# A nanobody against a DUF6892 protein

The target was a DUF6892 domain-containing protein from Pseudomonadota. Its binding site spanned several helices and neighbouring loops, mixing acidic side chains with aromatic and aliphatic surfaces.

Target sequence: MNDNLKLLVLGWLYLEDEMIKSQLDNIHAMGFQDLIYGDNKKYAWFACIPEVRERILAIEISDKQLARVDYLSGECCDTHSMIMPNWDGTGDEFDLESFEGIEKLTNLKCLELLQLEKVIDGHKLLEMQLTEINSCEGLSDAIVIELERRGVVFS

Starting nanobody sequence: EVQLVESGGGLVQAGGSLRLSCAASGRTDSIFWMGWFRQAPGKERTFVARIIVRSGWTYYADSVKGRFTISRDNAKNTVYLQMNSLKPEDTAIYYCAALVFEEGGSFAIYWGQGTQVTVSS

The predicted pose of the binder on its target:
């Protein structure tokens, strides 16, 4: 699974899955923000904390957990705020670059609030069972046209 | 379109306590985090504390850890900053801020007008 896709999936599961919530809460409790805010800070104010990113991405997600994901939203960015404590939504550090592994989300129906301009494999959405794409930017016109022809509602 | 209104600023003696409030209105269901920044005379605005709305995770500047507590009332879209063990160095204008999701996957920061906190020795 693409790393930035996995971060959104984990952000969604944070509110829906107690095991994922517990693992993310444990990482937050380690206090890695001190590498930015502490007296012996290691990273710049707007930097990502690689130690946090590595730990979050090491979380294993079962096929049963993946099957629970029925939509992905840019609002599912709790993991982003842990990786980049001063993240203010500017920049592209967490923009999706690939849909690699999106087919594992067997019940995915909706995408929303996503910047997709950097996605190189948007054709993978044609292999999904999507019904809605809401307030997203950056899909190619050819893919939008074909998704609409198949009955996907854009809003 | 989020509006932020701070309250609770004032004059307090060193070692005292003060509680700031920030009420959000408008598109409050799109708020990702709320937080506090401060600006002392002649200095840049600096981070104080932030709370992530969805997770409840909190972050603090090192200078306020253990003394300040940020919290949020989920029902009222209001964030609080409990400031204990205040020092003259905490004297500043305190600004509420919110990061809000916008259409097309972008974000915008909204700011309140600020509330003065003065800590006398």
């Amino acid at each position: 699974m693409n790393d930035n896709l996995k971060l959104l999936v984990l952000g969604w599961l944070y509110l829906e899955d107690e095991m994922i919530k517990s693992q993310l809460d444990n990482i937050h409790a380690m206090g890695f923000q001190d590498l930015i805010y502490g007296d012996n800070k290691k990273y710049a104010w707007f930097a990502c904390i690689p130690e946090v990113r590595e730990r979050i991405l090491a979380i294993e997600i079962s096929d049963k957990q993946l099957a629970r994901v029925d939509y992905l939203s840019g609002e599912c960015c709790d993991t982003h705020s842990m990786i980049m404590p001063n993240w203010d939504g500017t920049g592209d550090e967490f923009d999706l670059e690939s849909f690699e592994g999106i087919e594992k989300l067997t019940n995915l129906k909706c995408l929303e609030l996503l910047q997709l301009e950097k996605v190189i494999d948007g054709h993978k959405l044609l292999e999904m069972q999507l019904t809605e794409i809401n307030s997203c930017e950056g899909l190619s016109d050819a893919i939008v046209i074909e998704l609409e022809r198949r009955g996907v509602v854009f809003s | 379109e989020v509006q932020l209104v701070e309250s609770g600023g004032g004059l307090v003696q060193a070692g005292g306590s003060l509680r700031l409030s920030c009420a959000a209105s408008g598109r409050t269901d799109s708020i990702f985090w709320m937080g506090w920044f401060r600006q002392a005379p002649g200095k840049e605005r600096t981070f104080v504390a932030r709370i992530i709305v969805r997770s409840g995770w909190t972050y603090y500047a090192d200078s306020v850890k253990g003394r300040f507590t940020i919290s949020r009332d989920n029902a009222k879209n209001t964030v609080y900053l409990q400031m204990n063990s205040l020092k003259p160095e905490d004297t500043a204008i305190y600004y509420c801020a919110a990061l809000v999701f916008e259409e097309g996957g972008s974000f915008a920061i909204y700011w309140g007008q600020g509330t003065q906190v003065t800590v006398s020795s």

All structures and mutation effects were inferred from computational predictions, and none was measured. Residues were numbered sequentially along each chain, without an antibody numbering scheme. Each candidate was made from the best design so far, the incumbent, and compared with it.

In the starting model, the nanobody's CDR2 loop lay against the target's helices, CDR1 met target C77, S81 and W87, and CDR3 reached the loops around target E75, D88 and S135.

## CDR1 and CDR2 against the helices

The first change was F32Y/R50S, and the predicted hold on the target became far looser. Binder F32 had rested against target C77, S81 and W87, while R50 had hydrogen-bonded to target N86 and the P85 backbone. Serine was probably too short to replace those bonds, but the candidate could not be placed reliably, and neither mutation could be blamed alone.

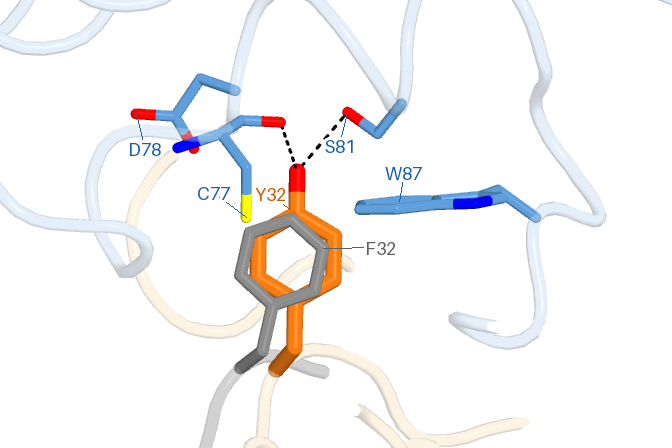
F32Y, with the old side chain in gray, the new in orange, and target C77, D78, S81 and W87 in blue. These views use one predicted model apiece and draw its polar contacts as dashes; a bond that most other predictions lack is treated as absent in the text.

The binder carrying F32M/R54K fell far below the incumbent in predicted binding. Binder R54 had hydrogen-bonded to the backbone of target G11 and E75, lain along L15 and C76, and formed a salt bridge with D78. Lysine kept the charge without arginine's branched array of hydrogen-bond donors, although the uncertain pose and the accompanying methionine left the cause open.

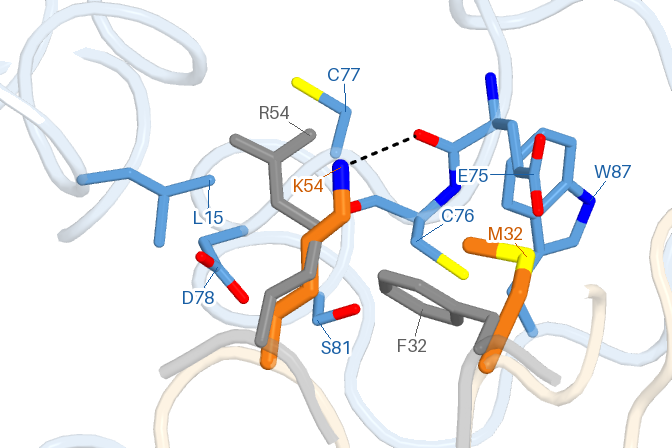
F32M/R54K with target L15, E75, C77, D78 and W87.

Introduced together, W57T/E102M were a large predicted setback. Binder W57 had covered target Y14, L24, H28, D78 and M82 and hydrogen-bonded to D25, whereas E102 had only grazed target L113. No dependable pose emerged, but loss of the broad indole ring seemed the likelier cause.

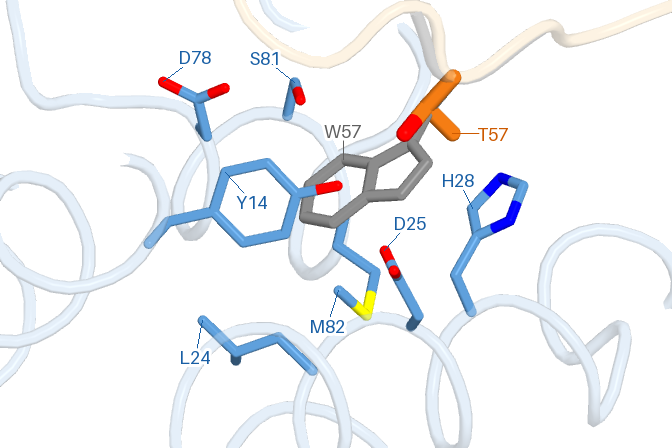
W57T, laid onto the earlier design's pose, with target Y14, L24, D25, H28 and M82.

Next evaluated was R54Y/S55M, modelled as a far looser binder. Beside the R54 network, binder S55 had sat against target Y14, its backbone bonded to D78. The new side chains may have crowded this polar spot, though their placement was uncertain.

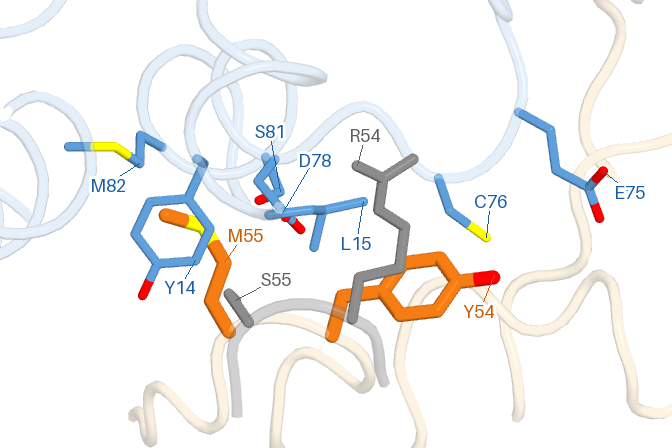
R54Y/S55M with target Y14, L15, E75 and D78.

## The CDR3 rim and the central patch

With G105D, the predicted hold became looser. Binder G105 had skimmed target L113, L114, Q115 and S135, and the candidate had no well-defined position. Such light contacts explained little; lost glycine flexibility or added negative charge near an acidic target might have mattered.

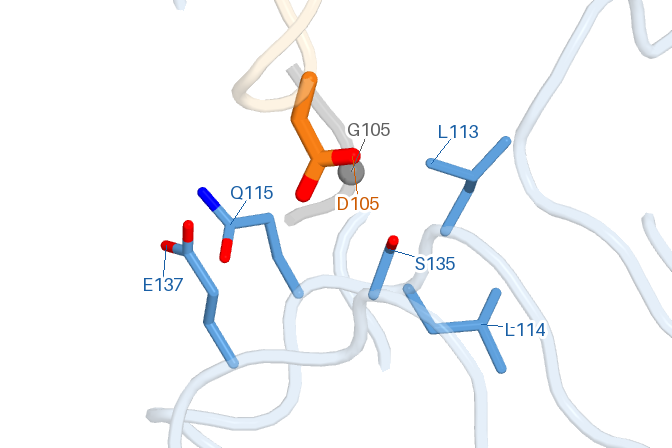
G105D with target L113, Q115, S135 and E137.

The binder carrying F32L alone greatly underperformed the incumbent in predicted binding. The phenyl ring's packing against target C77, S81 and W87 gave way to an unresolved arrangement. In these surroundings, leucine apparently could not stand in for it.

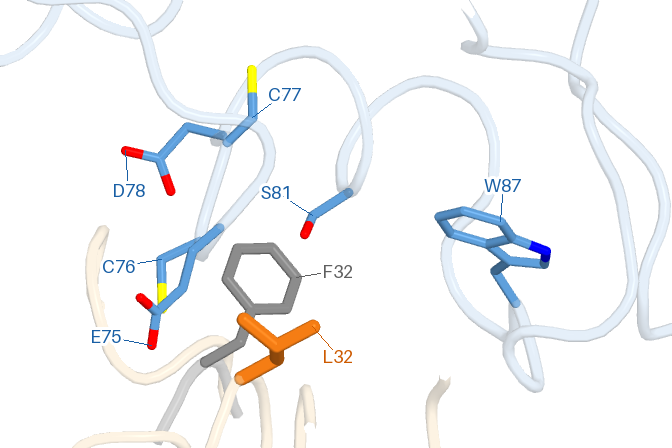
F32L with target E75, C77, S81 and W87.

Introducing S55R/W57T was a large setback for computed binding, with no trustworthy pose. It put a long, charged side chain where serine had fitted against target Y14, and again removed the tryptophan from the helices. Both candidates containing W57T had now fared badly, although neither isolated it.

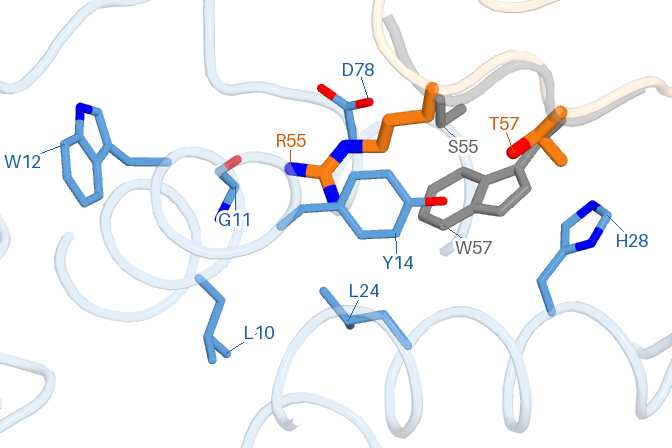
S55R/W57T, laid onto the earlier design's pose, with target W12, Y14, L24, H28 and D78.

Evaluation of F32Y/F101L gave a looser predicted binder. Both phenylalanines had touched target C77, and binder F101 had also covered target G74 and E75. The two positions thus shared a patch, but the model could not establish how their replacements occupied it.

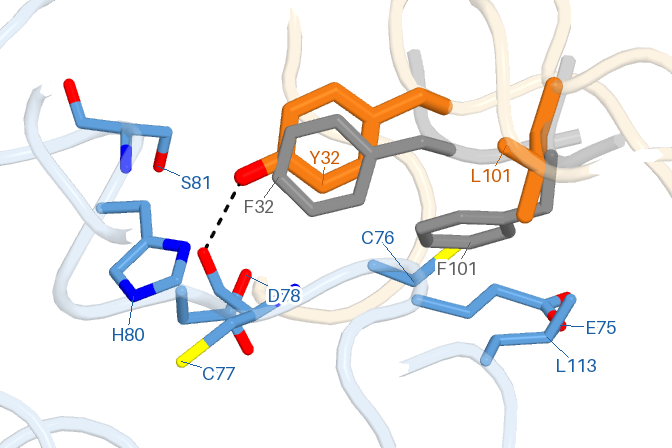
F32Y/F101L with target E75, C77, S81 and L113.

The change S55G/L99Y left the predicted hold far looser and the pose in doubt. Glycine removed the small side chain beside target Y14, while tyrosine added bulk where binder L99 had met target D88. Either a more flexible CDR2 or a crowded CDR3 could have been responsible.

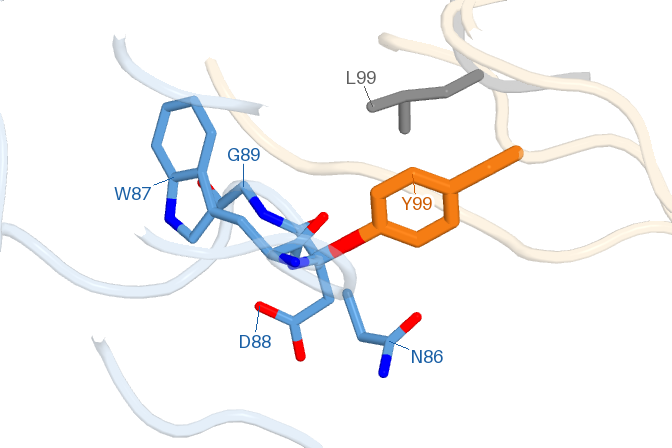
L99Y with target N86, W87, D88 and G89.

Carrying R54Y alone, the binder fell far short of the incumbent in predicted binding. This mutation was therefore damaging even without S55M. The new contacts were uncertain, but a rigid, neutral ring seemed ill suited to replace arginine between the target's backbone carbonyls and acidic D78.

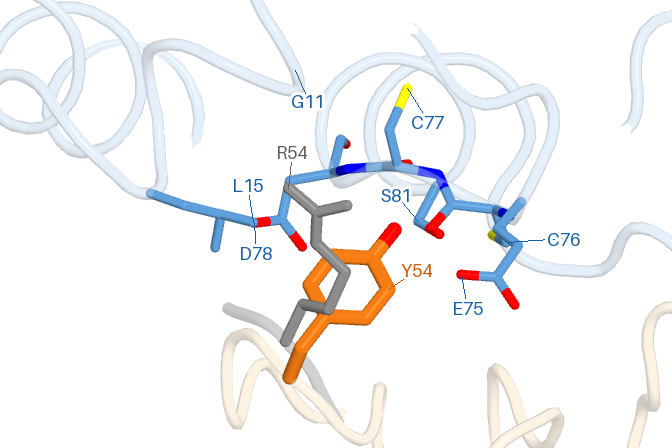
R54Y with target G11, L15, E75, C76 and D78.

Introduced singly, F32T was a predicted setback, though a milder one than F32L. Threonine offered less surface than phenylalanine to target C77, S81 and W87, and without a reliable pose its advantage over leucine went unexplained. The starting design remained the incumbent.

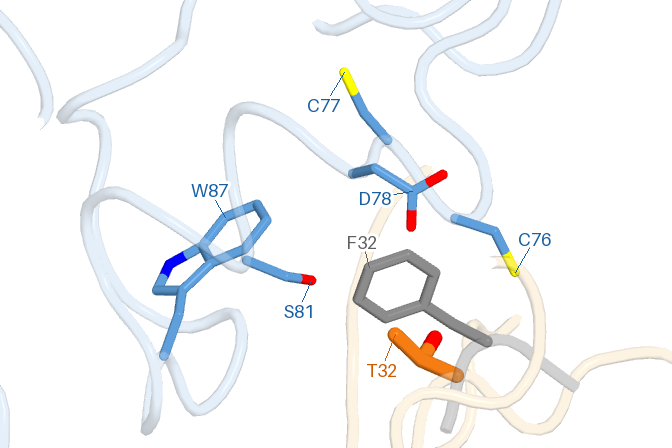
F32T with target C77, D78, S81 and W87.

## The target's loops and the D78 site

When E103R/F107M was evaluated, the result was a tighter predicted binder, which became the incumbent. Binder E103 had only brushed target L113 and S135, whereas R103 hydrogen-bonded to S135. Binder M107 preserved the packing against target W87 and G89. Reversing the charge near an acidic surface plausibly helped, but the two contributions were not separated.

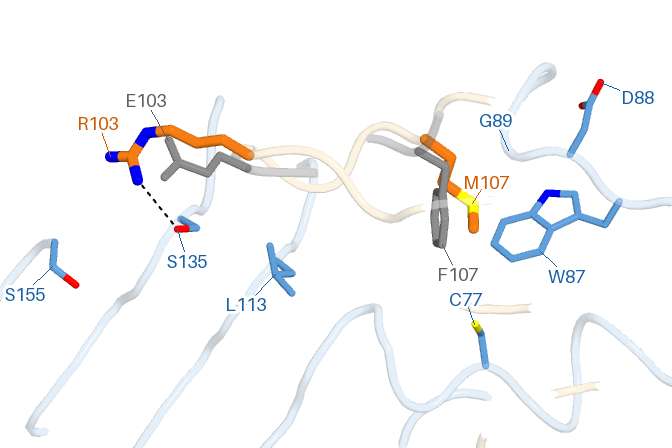
E103R/F107M with target W87, G89, L113 and S135.

With R54S, the predicted hold was looser than the new incumbent's. Serine hydrogen-bonded to target D78, but gave up the salt bridge, the bond to the G11 backbone and the packing along L15 and C76. A new bond from binder W33 to the backbone of target W87 apparently did not make up for arginine's reach.

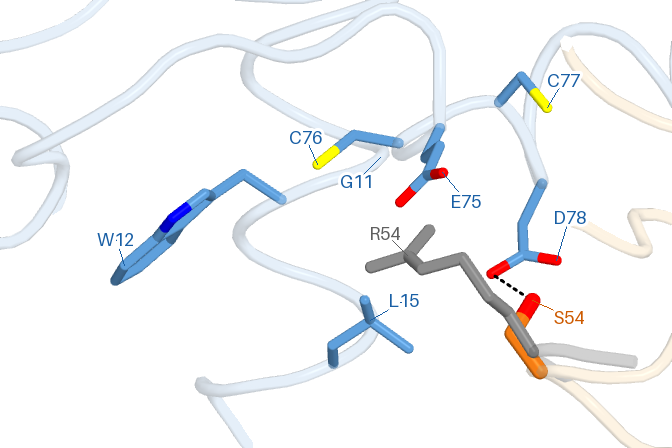
R54S with target G11, L15, C76 and D78.

The binder carrying L99K/E102W trailed far behind the incumbent in predicted binding and could not be positioned with confidence. Binder L99 had leaned on target D88, while E102 had scarcely reached target L113. Lysine might have paired with D88, but any such benefit was perhaps outweighed by partly burying its charge or accommodating the tryptophan.

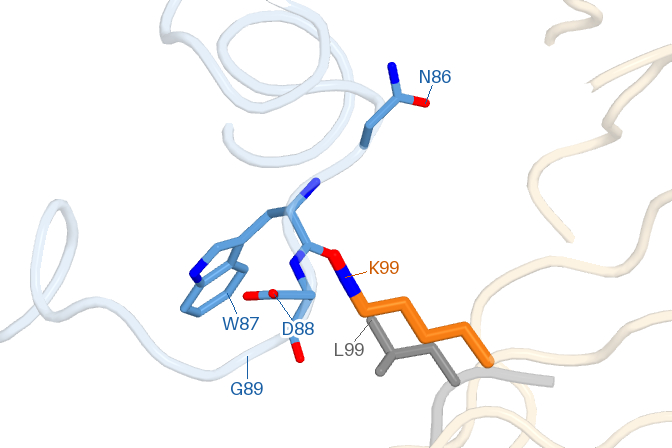
L99K with target N86, W87, D88 and G89.

Introduced into CDR3, G104S/S106L was a setback for modelled binding. Binder position 104 exchanged a backbone-to-backbone bond with target S135 for a faint contact with Q115, while position 106 lost its light touch on Q115. The bond from binder R103 to S135 also vanished, although binder D62 gained contact with target D39. Glycine may have permitted a loop shape that serine disfavored.

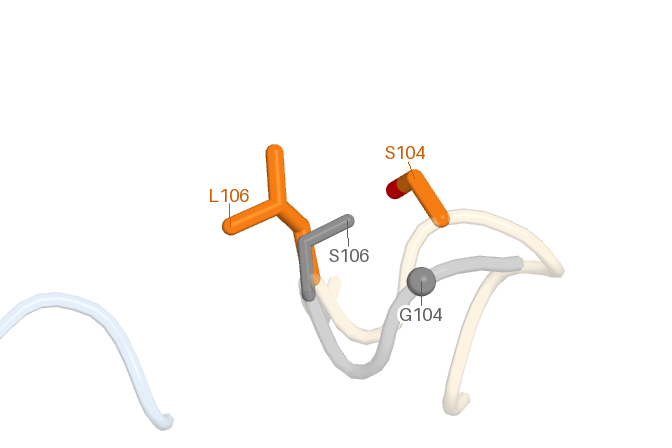
G104S/S106L, with the old binder laid onto the new pose and no target residue close enough to draw.

## The surfaces around C77 and E137

Evaluation of F32L/F101I gave a far tighter predicted binder, and both mutations were carried forward. Binder L32 kept contact with target C77 but left S81 and W87 for E75. Binder I101 retained target G74 and E75 and traded C77 for L113. Elsewhere, binder W57 regained contact with target L24, and R103 replaced its hydrogen bond to target S135 with packing against S135 and E137.

F32L alone had been strongly unfavorable in the starting design, so the smaller side chains may have settled as a pair. However, F101I was never tested alone, and E103R/F107M was now present too.

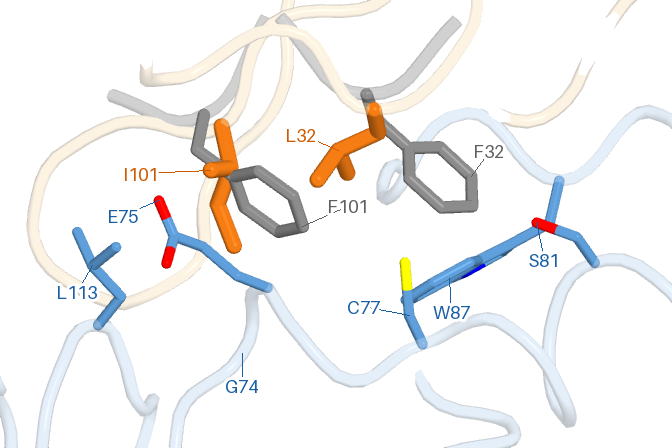
F32L/F101I with target G74, E75, C77, W87 and L113.

The change I52L tightened the predicted hold and joined the incumbent. Binder I52 had made only glancing contact with target D78 and S81, whereas leucine nestled against D78, as binder S55 now did too. Moving the side-chain branch outward seemingly improved the fit, even though binder R54 lost its salt bridge to D78.

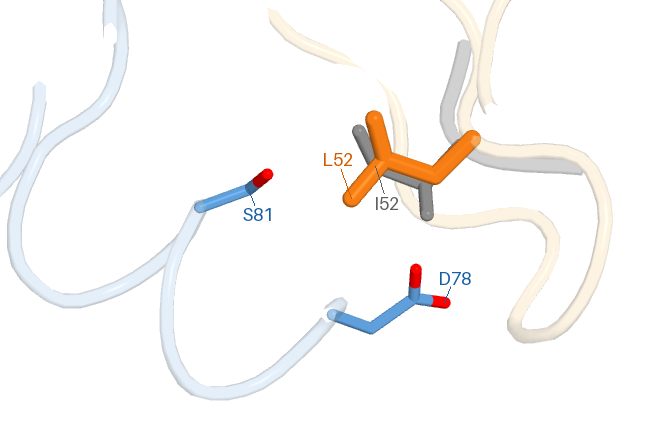
I52L with target D78 and S81.

The binder carrying R103L roughly matched the incumbent in predicted binding and was not retained. By now binder R103 lay against target S135 and E137, with a salt bridge to E137 and a hydrogen bond to the S155 backbone. Leucine merely grazed L113, S135 and E137, and binder G104 lost its backbone bond to target Q115. The contacts did not explain the tie; these polar interactions may have been worth little in competition with water.

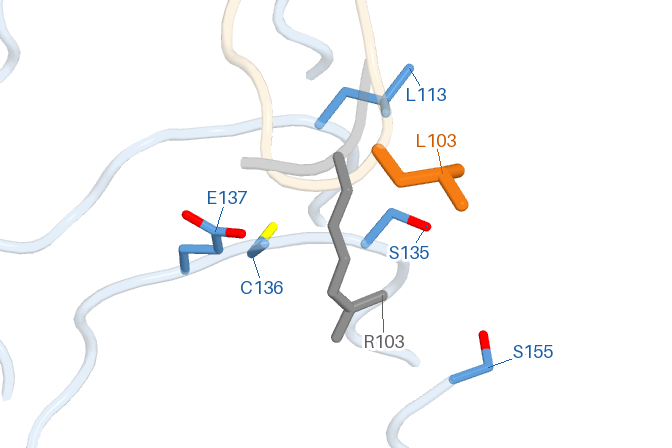
R103L with target L113, S135, E137 and S155.

## The whole interface

The best design carried F32L/I52L/F101I/E103R/F107M. It was predicted to bind far better than the start, and its interface was modelled with confidence.

Final nanobody sequence: EVQLVESGGGLVQAGGSLRLSCAASGRTDSILWMGWFRQAPGKERTFVARILVRSGWTYYADSVKGRFTISRDNAKNTVYLQMNSLKPEDTAIYYCAALVIERGGSMAIYWGQGTQVTVSS

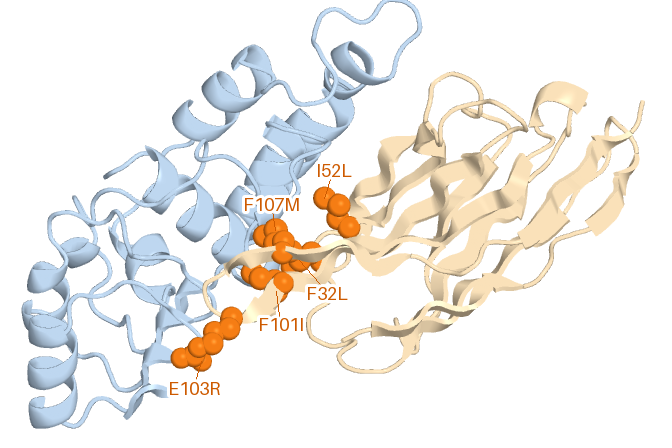
The whole final complex, with the target pale blue, the binder pale orange and the side chains that differ from the start as orange spheres.

In the binder's CDR2, the predictions favored a broad aromatic residue at 57 across the target's helices, a long hydrogen-bonding arginine at 54, and leucine at 52 with a small serine at 55 beside target D78. Binder R50 supplied further hydrogen bonds, although positions 50, 55 and 57 were varied only in double mutants. Binder F47, Y59 and K65 extended the interface but went untested.

Near target E75, the predictions favored branched aliphatic residues together at binder positions 32 and 101. Hydrophobic L99 and M107 suited the target's W87–G89 loop, and glycines at 104 and 105 suited the approach to target S135, while position 103 accepted arginine or leucine. The predictions argued against replacing R54, shrinking W57, adding bulk at 55 or 99, placing an acid at 105, or changing position 32 without regard to its neighbours.